# Reading the interface of a minibinder for primosomal replication protein N

The target is primosomal replication protein N from Alteromonadaceae: MFENSLVIAGQIASQPVRKTSPAGIEHCYLVLEHSSEQLEAGLVRRVWCKIRVIASGQPITTQTNNLQLGMAIRVTGFIQRQEMASGVAQLVIHAKQIERLD

The starting binder has 94 residues: GKKYDSIEEEEFDSEEEALKYVEENYKEAEEIDDDDLFQIIFDILENSDIPDEKLFVNETIKEAYVLKNGDIVFILKNLDKPKYKVAIIKKKNQ

Here is the predicted structure of the unmutated complex.
Amino acid sequence: MFENSLVIAGQIASQPVRKTSPAGIEHCYLVLEHSSEQLEAGLVRRVWCKIRVIASGQPITTQTNNLQLGMAIRVTGFIQRQEMASGVAQLVIHAKQIERLD
Amino acid sequence: GKKYDSIEEEEFDSEEEALKYVEENYKEAEEIDDDDLFQIIFDILENSDIPDEKLFVNETIKEAYVLKNGDIVFILKNLDKPKYKVAIIKKKNQ
Repeated sequence: MFENSLVIAGQIASQPVRKTSPAGIEHCYLVLEHSSEQLEAGLVRRVWCKIRVIASGQPITTQTNNLQLGMAIRVTGFIQRQEMASGVAQLVIHAKQIERLD
Repeated sequence: GKKYDSIEEEEFDSEEEALKYVEENYKEAEEIDDDDLFQIIFDILENSDIPDEKLFVNETIKEAYVLKNGDIVFILKNLDKPKYKVAIIKKKNQ
């Protein structure tokens, strides 16, 4: 089994959306916007991206309480490919930990 | 591209009243599967002209439906009060 762990920080760029499944499992969906400068081969690279975030079930959904648009957070989790009806693949992070920064 | 451009809402005191409203007013609505729903949620979050402060604030989705014209209907429960909404996210007409 291969390791799959990503840590990324940014600002919440969409309204966090909650859903309760019929089984009573809570979910939270949001878009994270990341911007940074990274050193690569001795040169500064400006990095910008958006990533979809899904938080499902306890205990992670407790960490999604009070999240709001514009807040800075760090997300730790695993990434998954999500295929759209258009055939364009999107990456999503399934959160295992969400940390407020500040 | 912006795919959704407006939201219409109706408030109810119970989930049963909201369900009945959908059943009576949107008889051809098809329930959205969980596997399809999260893609539609992200589509709305990423591709709408609706202000973020009008989308799902302090609410959780209980049910979701698609209409033949592409509009999305939600039954939303307020997280703090015993209130429900039927919200219609209007697809931009071509």

The site lies mostly on the target's strands. The binder's second helix covers target V17, Y29, V31, R52 and I54, a binder loop reaches toward target L69, and the binder's second strand pairs with the backbone around target R18. All structures and binding changes here come from computation, with nothing measured in the lab.

Each candidate is made from, and compared with, the parent sequence, meaning the best design so far. Residues belong to the binder unless marked as the target's.

## The helix, the loop and the paired strand

Q: I only have budget for candidates that improve predicted binding. Does L45F with D52Y qualify?

A: It doesn't; predicted binding falls sharply. In the parent sequence, helix residue L45 rests against target S14 and V17, and loop residue D52 against target L69. The candidate cannot be placed reliably on the target, so no contacts explain the loss.

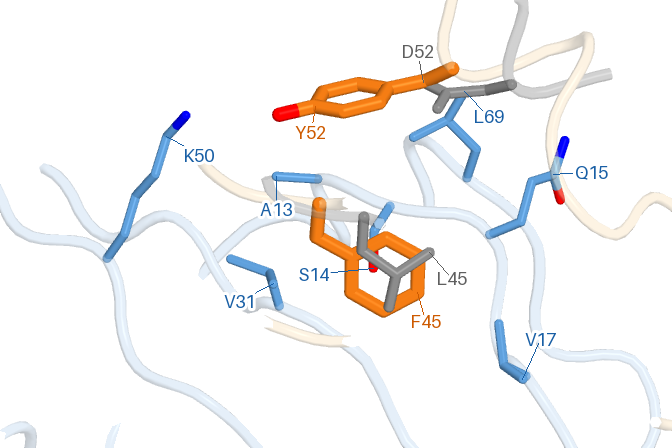
L45F and D52Y near target S14, V17 and L69, with old side chains gray, new ones orange and target residues blue. These views use one predicted model apiece and draw its polar contacts as dashes; some don't hold up in repeat predictions, and the text doesn't count them.

Q: Is predicted binding lost with I61H?

A: Yes, it declines steeply in the model. Strand residue I61 lies against target V17 and K19 and pairs with the backbone of target R18 and T20. Histidine leaves the binding geometry uncertain, perhaps because a polar ring suits this greasy spot poorly.

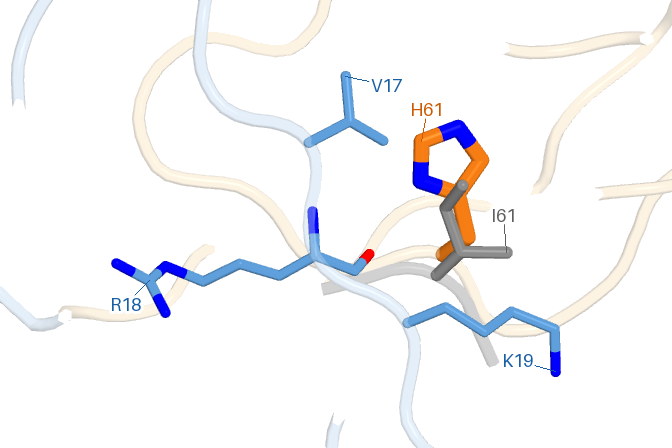
I61H beside target V17, R18 and K19.

Q: Would K62R be considered affinity-maturing in the model?

A: No, predicted affinity stays about flat. Lysine and arginine both merely graze target T20 from the strand, so exchanging these positive side chains probably changes little.

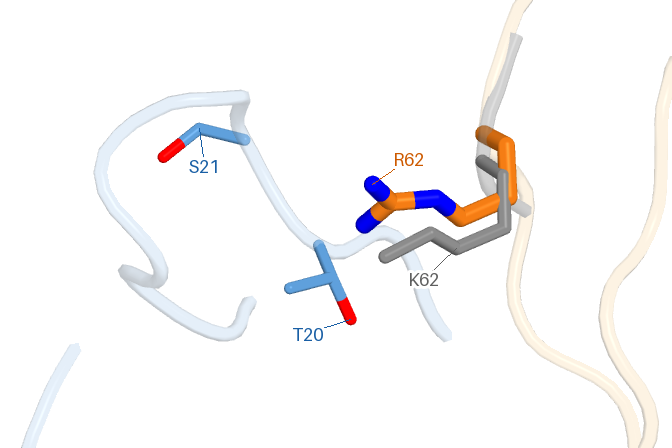
K62R near target T20 and S21.

Q: Does T60N with L79A earn a place in my budget?

A: It doesn't; computed binding is roughly level. Strand residue T60 hydrogen-bonds to target R18 and T20, whereas asparagine only brushes target R18. Loop residue 79 loses its faint touch on that arginine. A new contact between V57 and target Q15 may help offset these losses.

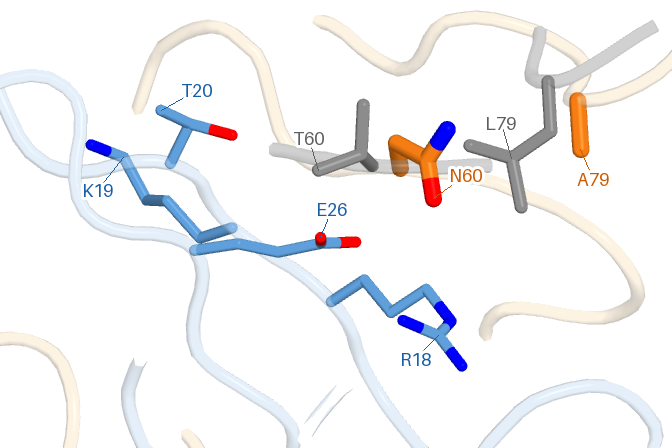
T60N and L79A around target R18, K19 and T20.

## The nonpolar surface around target V17 and Y29

Q: Does predicted binding suffer with I41M and F42W?

A: Yes, modelled binding declines. On the helix, methionine keeps the contact of I41 with target V17 but loses target Y29. Tryptophan keeps much of the F42 patch but loses target I54, and the strand's hydrogen bonds to target T20 disappear. The larger ring may fit less well, though either mutation could be responsible.

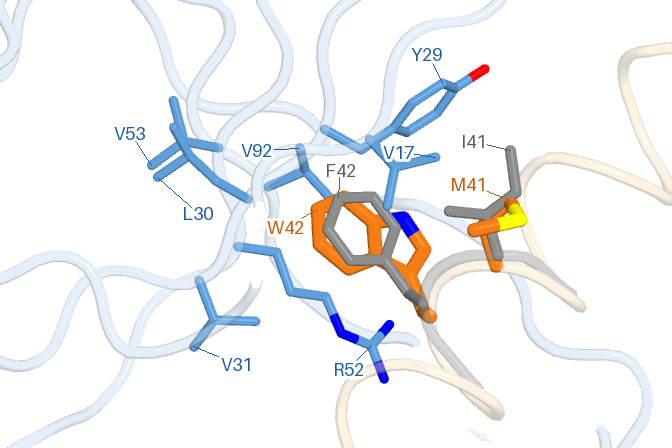
I41M and F42W facing target V17, Y29, V31 and R52.

Q: Would F56V with I61V be expected to mature affinity?

A: No, the pair erodes predicted affinity. Loop residue 56 still touches target V17, but strand residue 61 no longer reaches it, although its backbone pairing survives. The smaller side chains probably bury that target valine less fully.

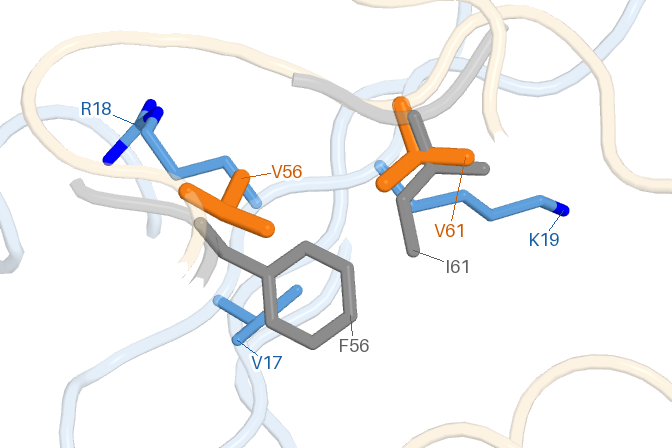
F56V and I61V beside target V17, R18 and K19.

Q: If I pay only for predicted gains, does F38M qualify?

A: It qualifies; predicted binding goes up, and F38M joins the parent sequence. Like phenylalanine, methionine at this helix position contacts target Y29, I54 and Q82. Nearby, Q39 gains a hydrogen bond to target R52, while T60 loses its bonds to target T20. A flexible side chain may settle into the same patch more comfortably than a rigid ring.

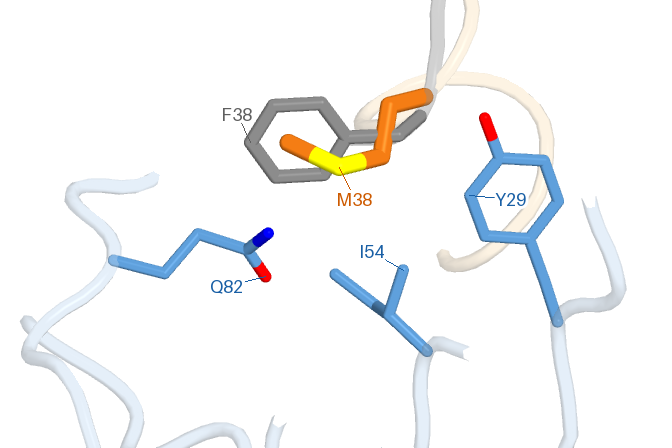
F38M against target Y29, I54 and Q82.

## The helix and the loop near target Q15

Q: Is modelled binding lost with D36E and V57S?

A: No, the model shows a gain, and both mutations are carried forward. Helix residue 36 has no lasting target contact in either form, and loop residue 57 only skims target Q15, so their own contacts don't explain it. Elsewhere, L55 comes to rest on target Q15, and T60 trades a hydrogen bond to target R18 for bonds to target T20.

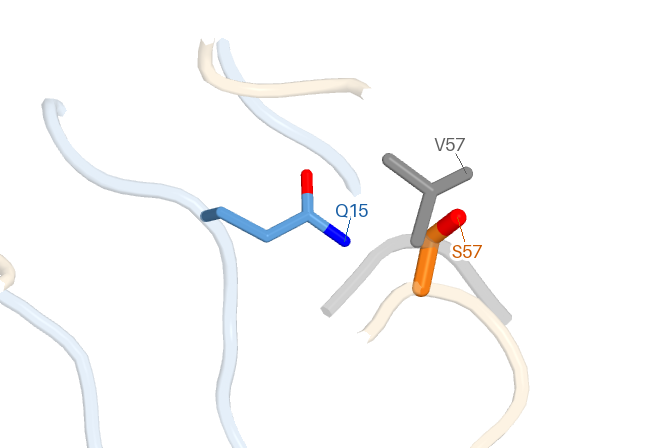
V57S next to target Q15.

Q: Would M38F with D52Y count as predicted affinity maturation?

A: No, computed affinity erodes badly. Phenylalanine touches the same target residues as M38, and tyrosine adds target S14 to the loop's contact with target L69. Undoing the earlier methionine gain plausibly contributes. D52Y has now appeared in two poor candidates, but never alone.

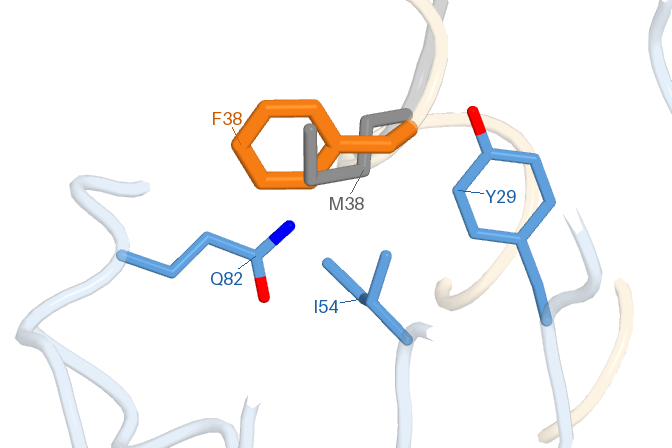
M38F against target Y29, I54 and Q82.

Q: Is L45Y with K62R worth my budget?

A: It is; predicted binding rises, and both mutations enter the parent sequence. Where leucine touched target S14 and V17, tyrosine spreads across target S14, Q15, Y29, L30 and V31 and hydrogen-bonds to the backbone of target Q15, V17 and Y29. The backbones of D52, E53 and L55 also gain bonds to target Q15.

R62 only grazes target K19 and was neutral alone, so L45Y is the likely cause. Its ring can cover nonpolar surface while its hydroxyl satisfies backbone groups.

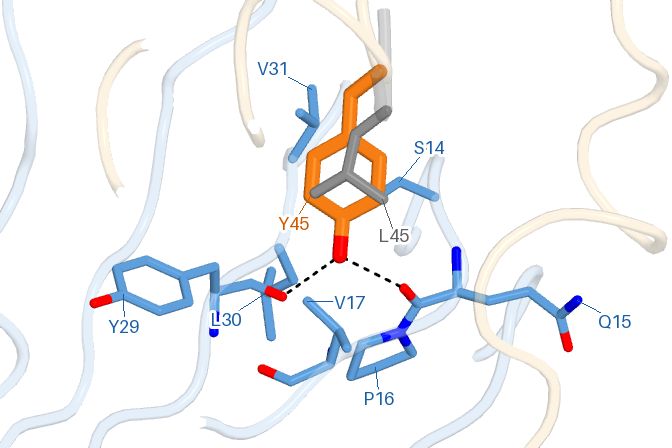
L45Y among target S14, Q15, V17, Y29 and V31.

Q: Do F42L and D52N cost any predicted binding?

A: Yes, a great deal in the model. F42 spans target Y29, V31, R52 and I54, of which leucine keeps only V31. N52 loses the loop's hold on target Q15 and L69, and the whole binder shifts. The smaller side chain at 42 may no longer seat the helix, though the two effects cannot be separated.

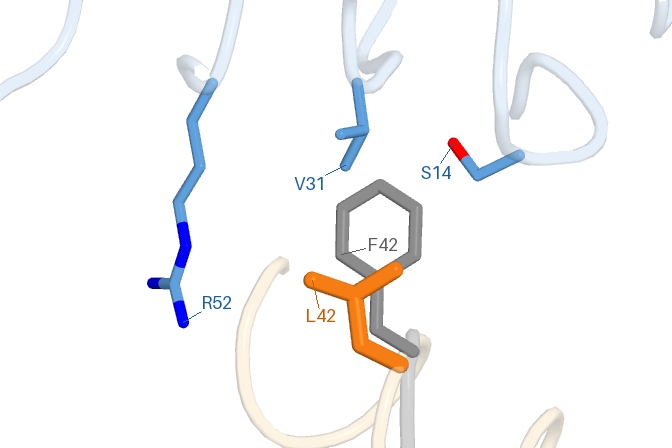
F42L near target S14, V31 and R52, with the old binder laid onto the new pose.

## The stretch from target A13 to T20

Q: Would the model call L37Y with I61A affinity-maturing?

A: No, predicted affinity drops sharply. On the helix, tyrosine keeps the contact of L37 with target K19 and adds target Y29. Alanine preserves strand pairing but loses target V17, as valine did. That recurring gap suggests that backbone pairing cannot replace side-chain bulk, although L37Y may also hurt.

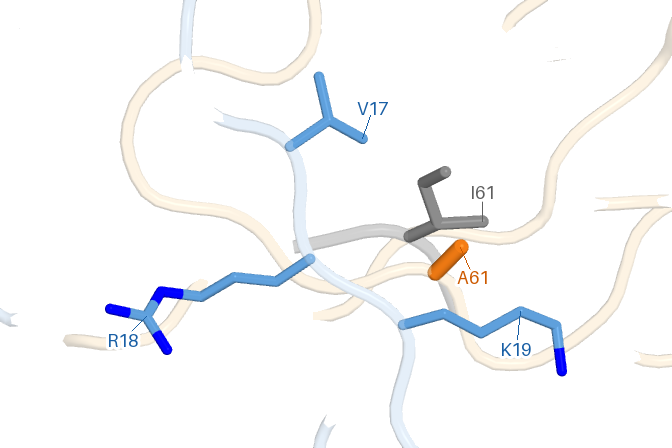
I61A beside target V17, R18 and K19.

Q: Does F56Y with S57Q meet my requirement of a predicted gain?

A: It doesn't; predicted binding goes far down. Y56 keeps target V17 and adds target Q15, which residue 57 still hardly reaches. Meanwhile, Y45 leaves target Q15 and engages target A13 and K50. These loop mutations may act by unsettling the helix tyrosine.

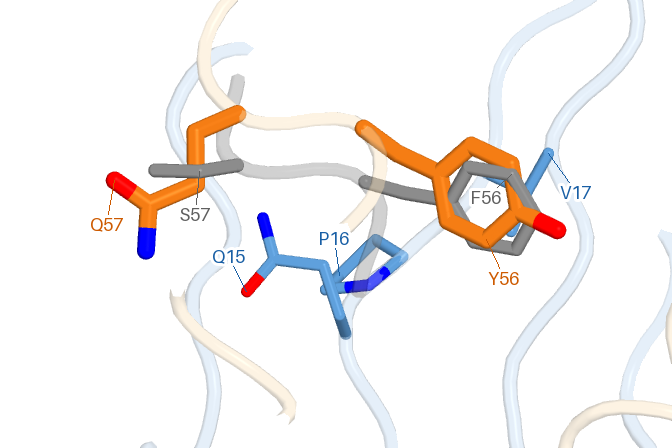
F56Y and S57Q along target Q15, P16 and V17.

Q: Is computed binding lost with L37I and D52R?

A: No, it is roughly preserved in the prediction, and the parent sequence stays unchanged. Isoleucine touches target K19 as leucine does. Arginine keeps the contacts of D52 with target Q15 and L69 and adds a hydrogen bond to the backbone of target A13. A negative charge at 52 therefore seems dispensable.

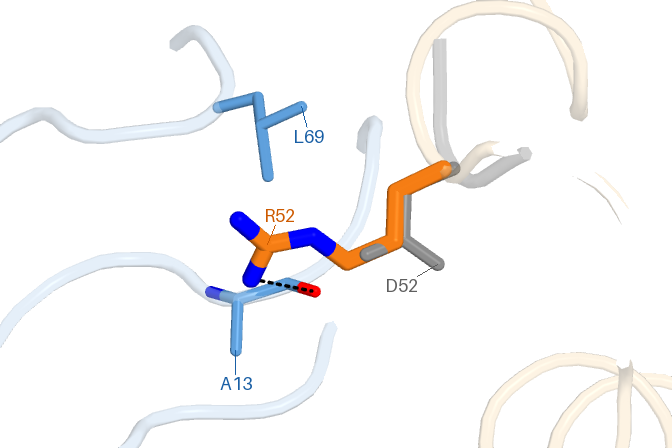
D52R near target A13 and L69.

Q: Are E53P and T60V, taken together, expected to mature affinity?

A: No, they severely erode predicted affinity. Valine keeps the contact of T60 with target R18 and adds target T20. Proline loses the backbone hydrogen bond of E53 to target Q15, and D52 and L55 lose theirs too. With its constrained ring and no amide hydrogen, proline is a plausible cause.

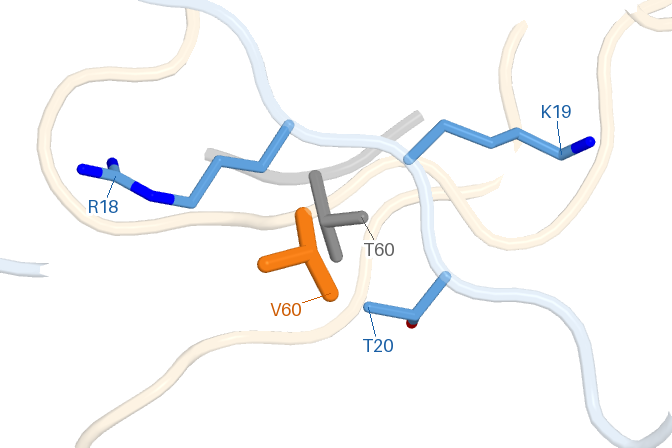
T60V beside target R18, K19 and T20.

## The helix face and its neighbouring loop

Q: Should my budget stretch to I41L with F42D?

A: It shouldn't; modelled binding falls steeply. Leucine keeps target V17 but loses target Y29. Aspartate exchanges the broad packing of F42 for a salt bridge with target R52, which probably cannot repay the lost nonpolar contact.

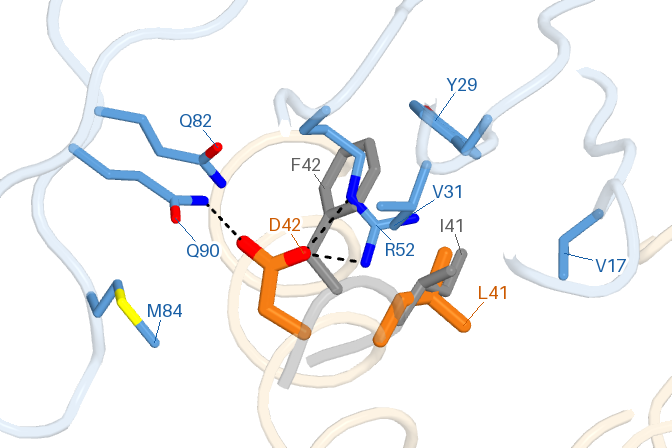
I41L and F42D facing target V17, Y29, V31 and R52.

Q: Does the model lose binding with L55G and I61V?

A: Yes, predicted binding declines greatly. Glycine loses the backbone bond of L55 to target Q15, possibly by loosening the loop, and valine again falls short of target V17. Y45 also lets go of target Q15.

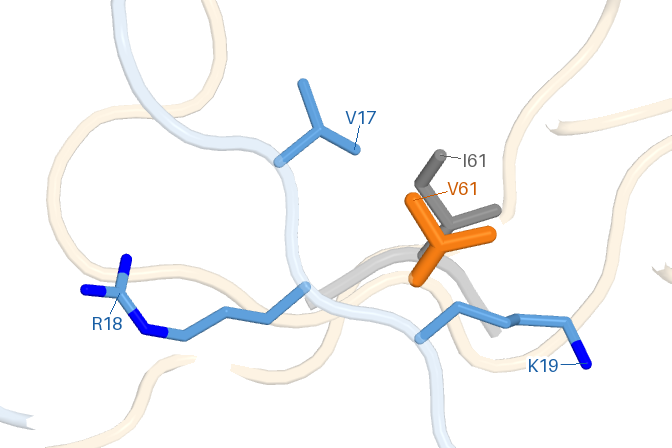
I61V next to target V17, R18 and K19.

Q: Would D43S with L55Y be an affinity-maturing change in the model?

A: No, predicted affinity is much weaker. Helix residue 43 gives up only a glancing contact with target M84. Y55 loses the backbone bond to target Q15, and Y45 loses its bonds to target Q15 and V17. Disruption around target Q15 seems the likelier explanation, though neither mutation is tested alone.

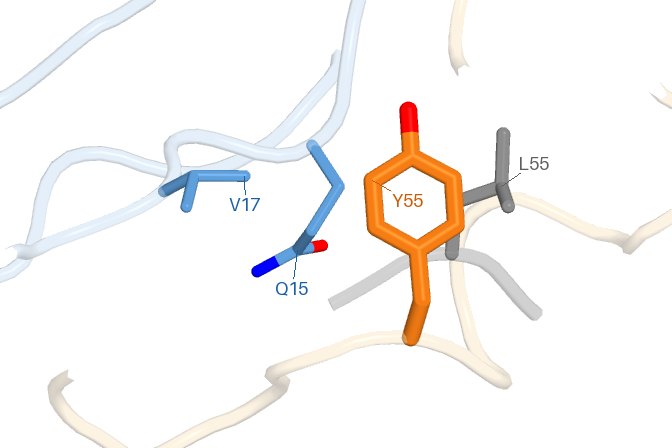
L55Y near target Q15 and V17.

## The whole interface

The best design carries D36E, F38M, L45Y, V57S and K62R. It is predicted to bind far better than the starting binder, with a confidently modelled interface.

Its sequence is: GKKYDSIEEEEFDSEEEALKYVEENYKEAEEIDDDELMQIIFDIYENSDIPDEKLFSNETIREAYVLKNGDIVFILKNLDKPKYKVAIIKKKNQ

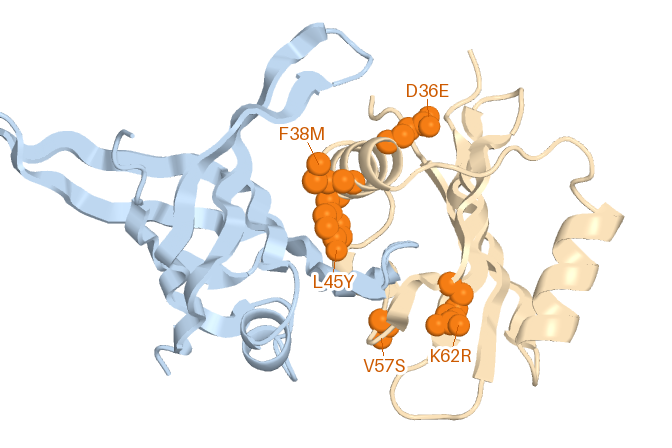
The final complex, with the target pale blue, the binder pale orange and the mutated side chains as orange spheres.

On the helix, the predictions favor flexible methionine at 38 against target Y29, I54 and Q82, isoleucine at 41, and phenylalanine at 42 across target Y29, V31, R52 and I54. At 45 they favor tyrosine, which combines packing with hydrogen bonds to the target backbone. D34 and E46 flank this face with salt bridges to target K19 and R52, respectively, though neither is varied.

Beyond the helix, they favor a loop whose backbone at 52, 53 and 55 holds target Q15, a strand paired with target R18, and F56 and I61 covering target V17. Positions 37, 52, 60 and 62 each tolerate at least one replacement.

The predictions argue against histidine or smaller side chains at 61, replacing F42, and loop mutations that disturb the bonds around target Q15. Most of these warnings come from paired mutations, so blame on any single residue remains an inference.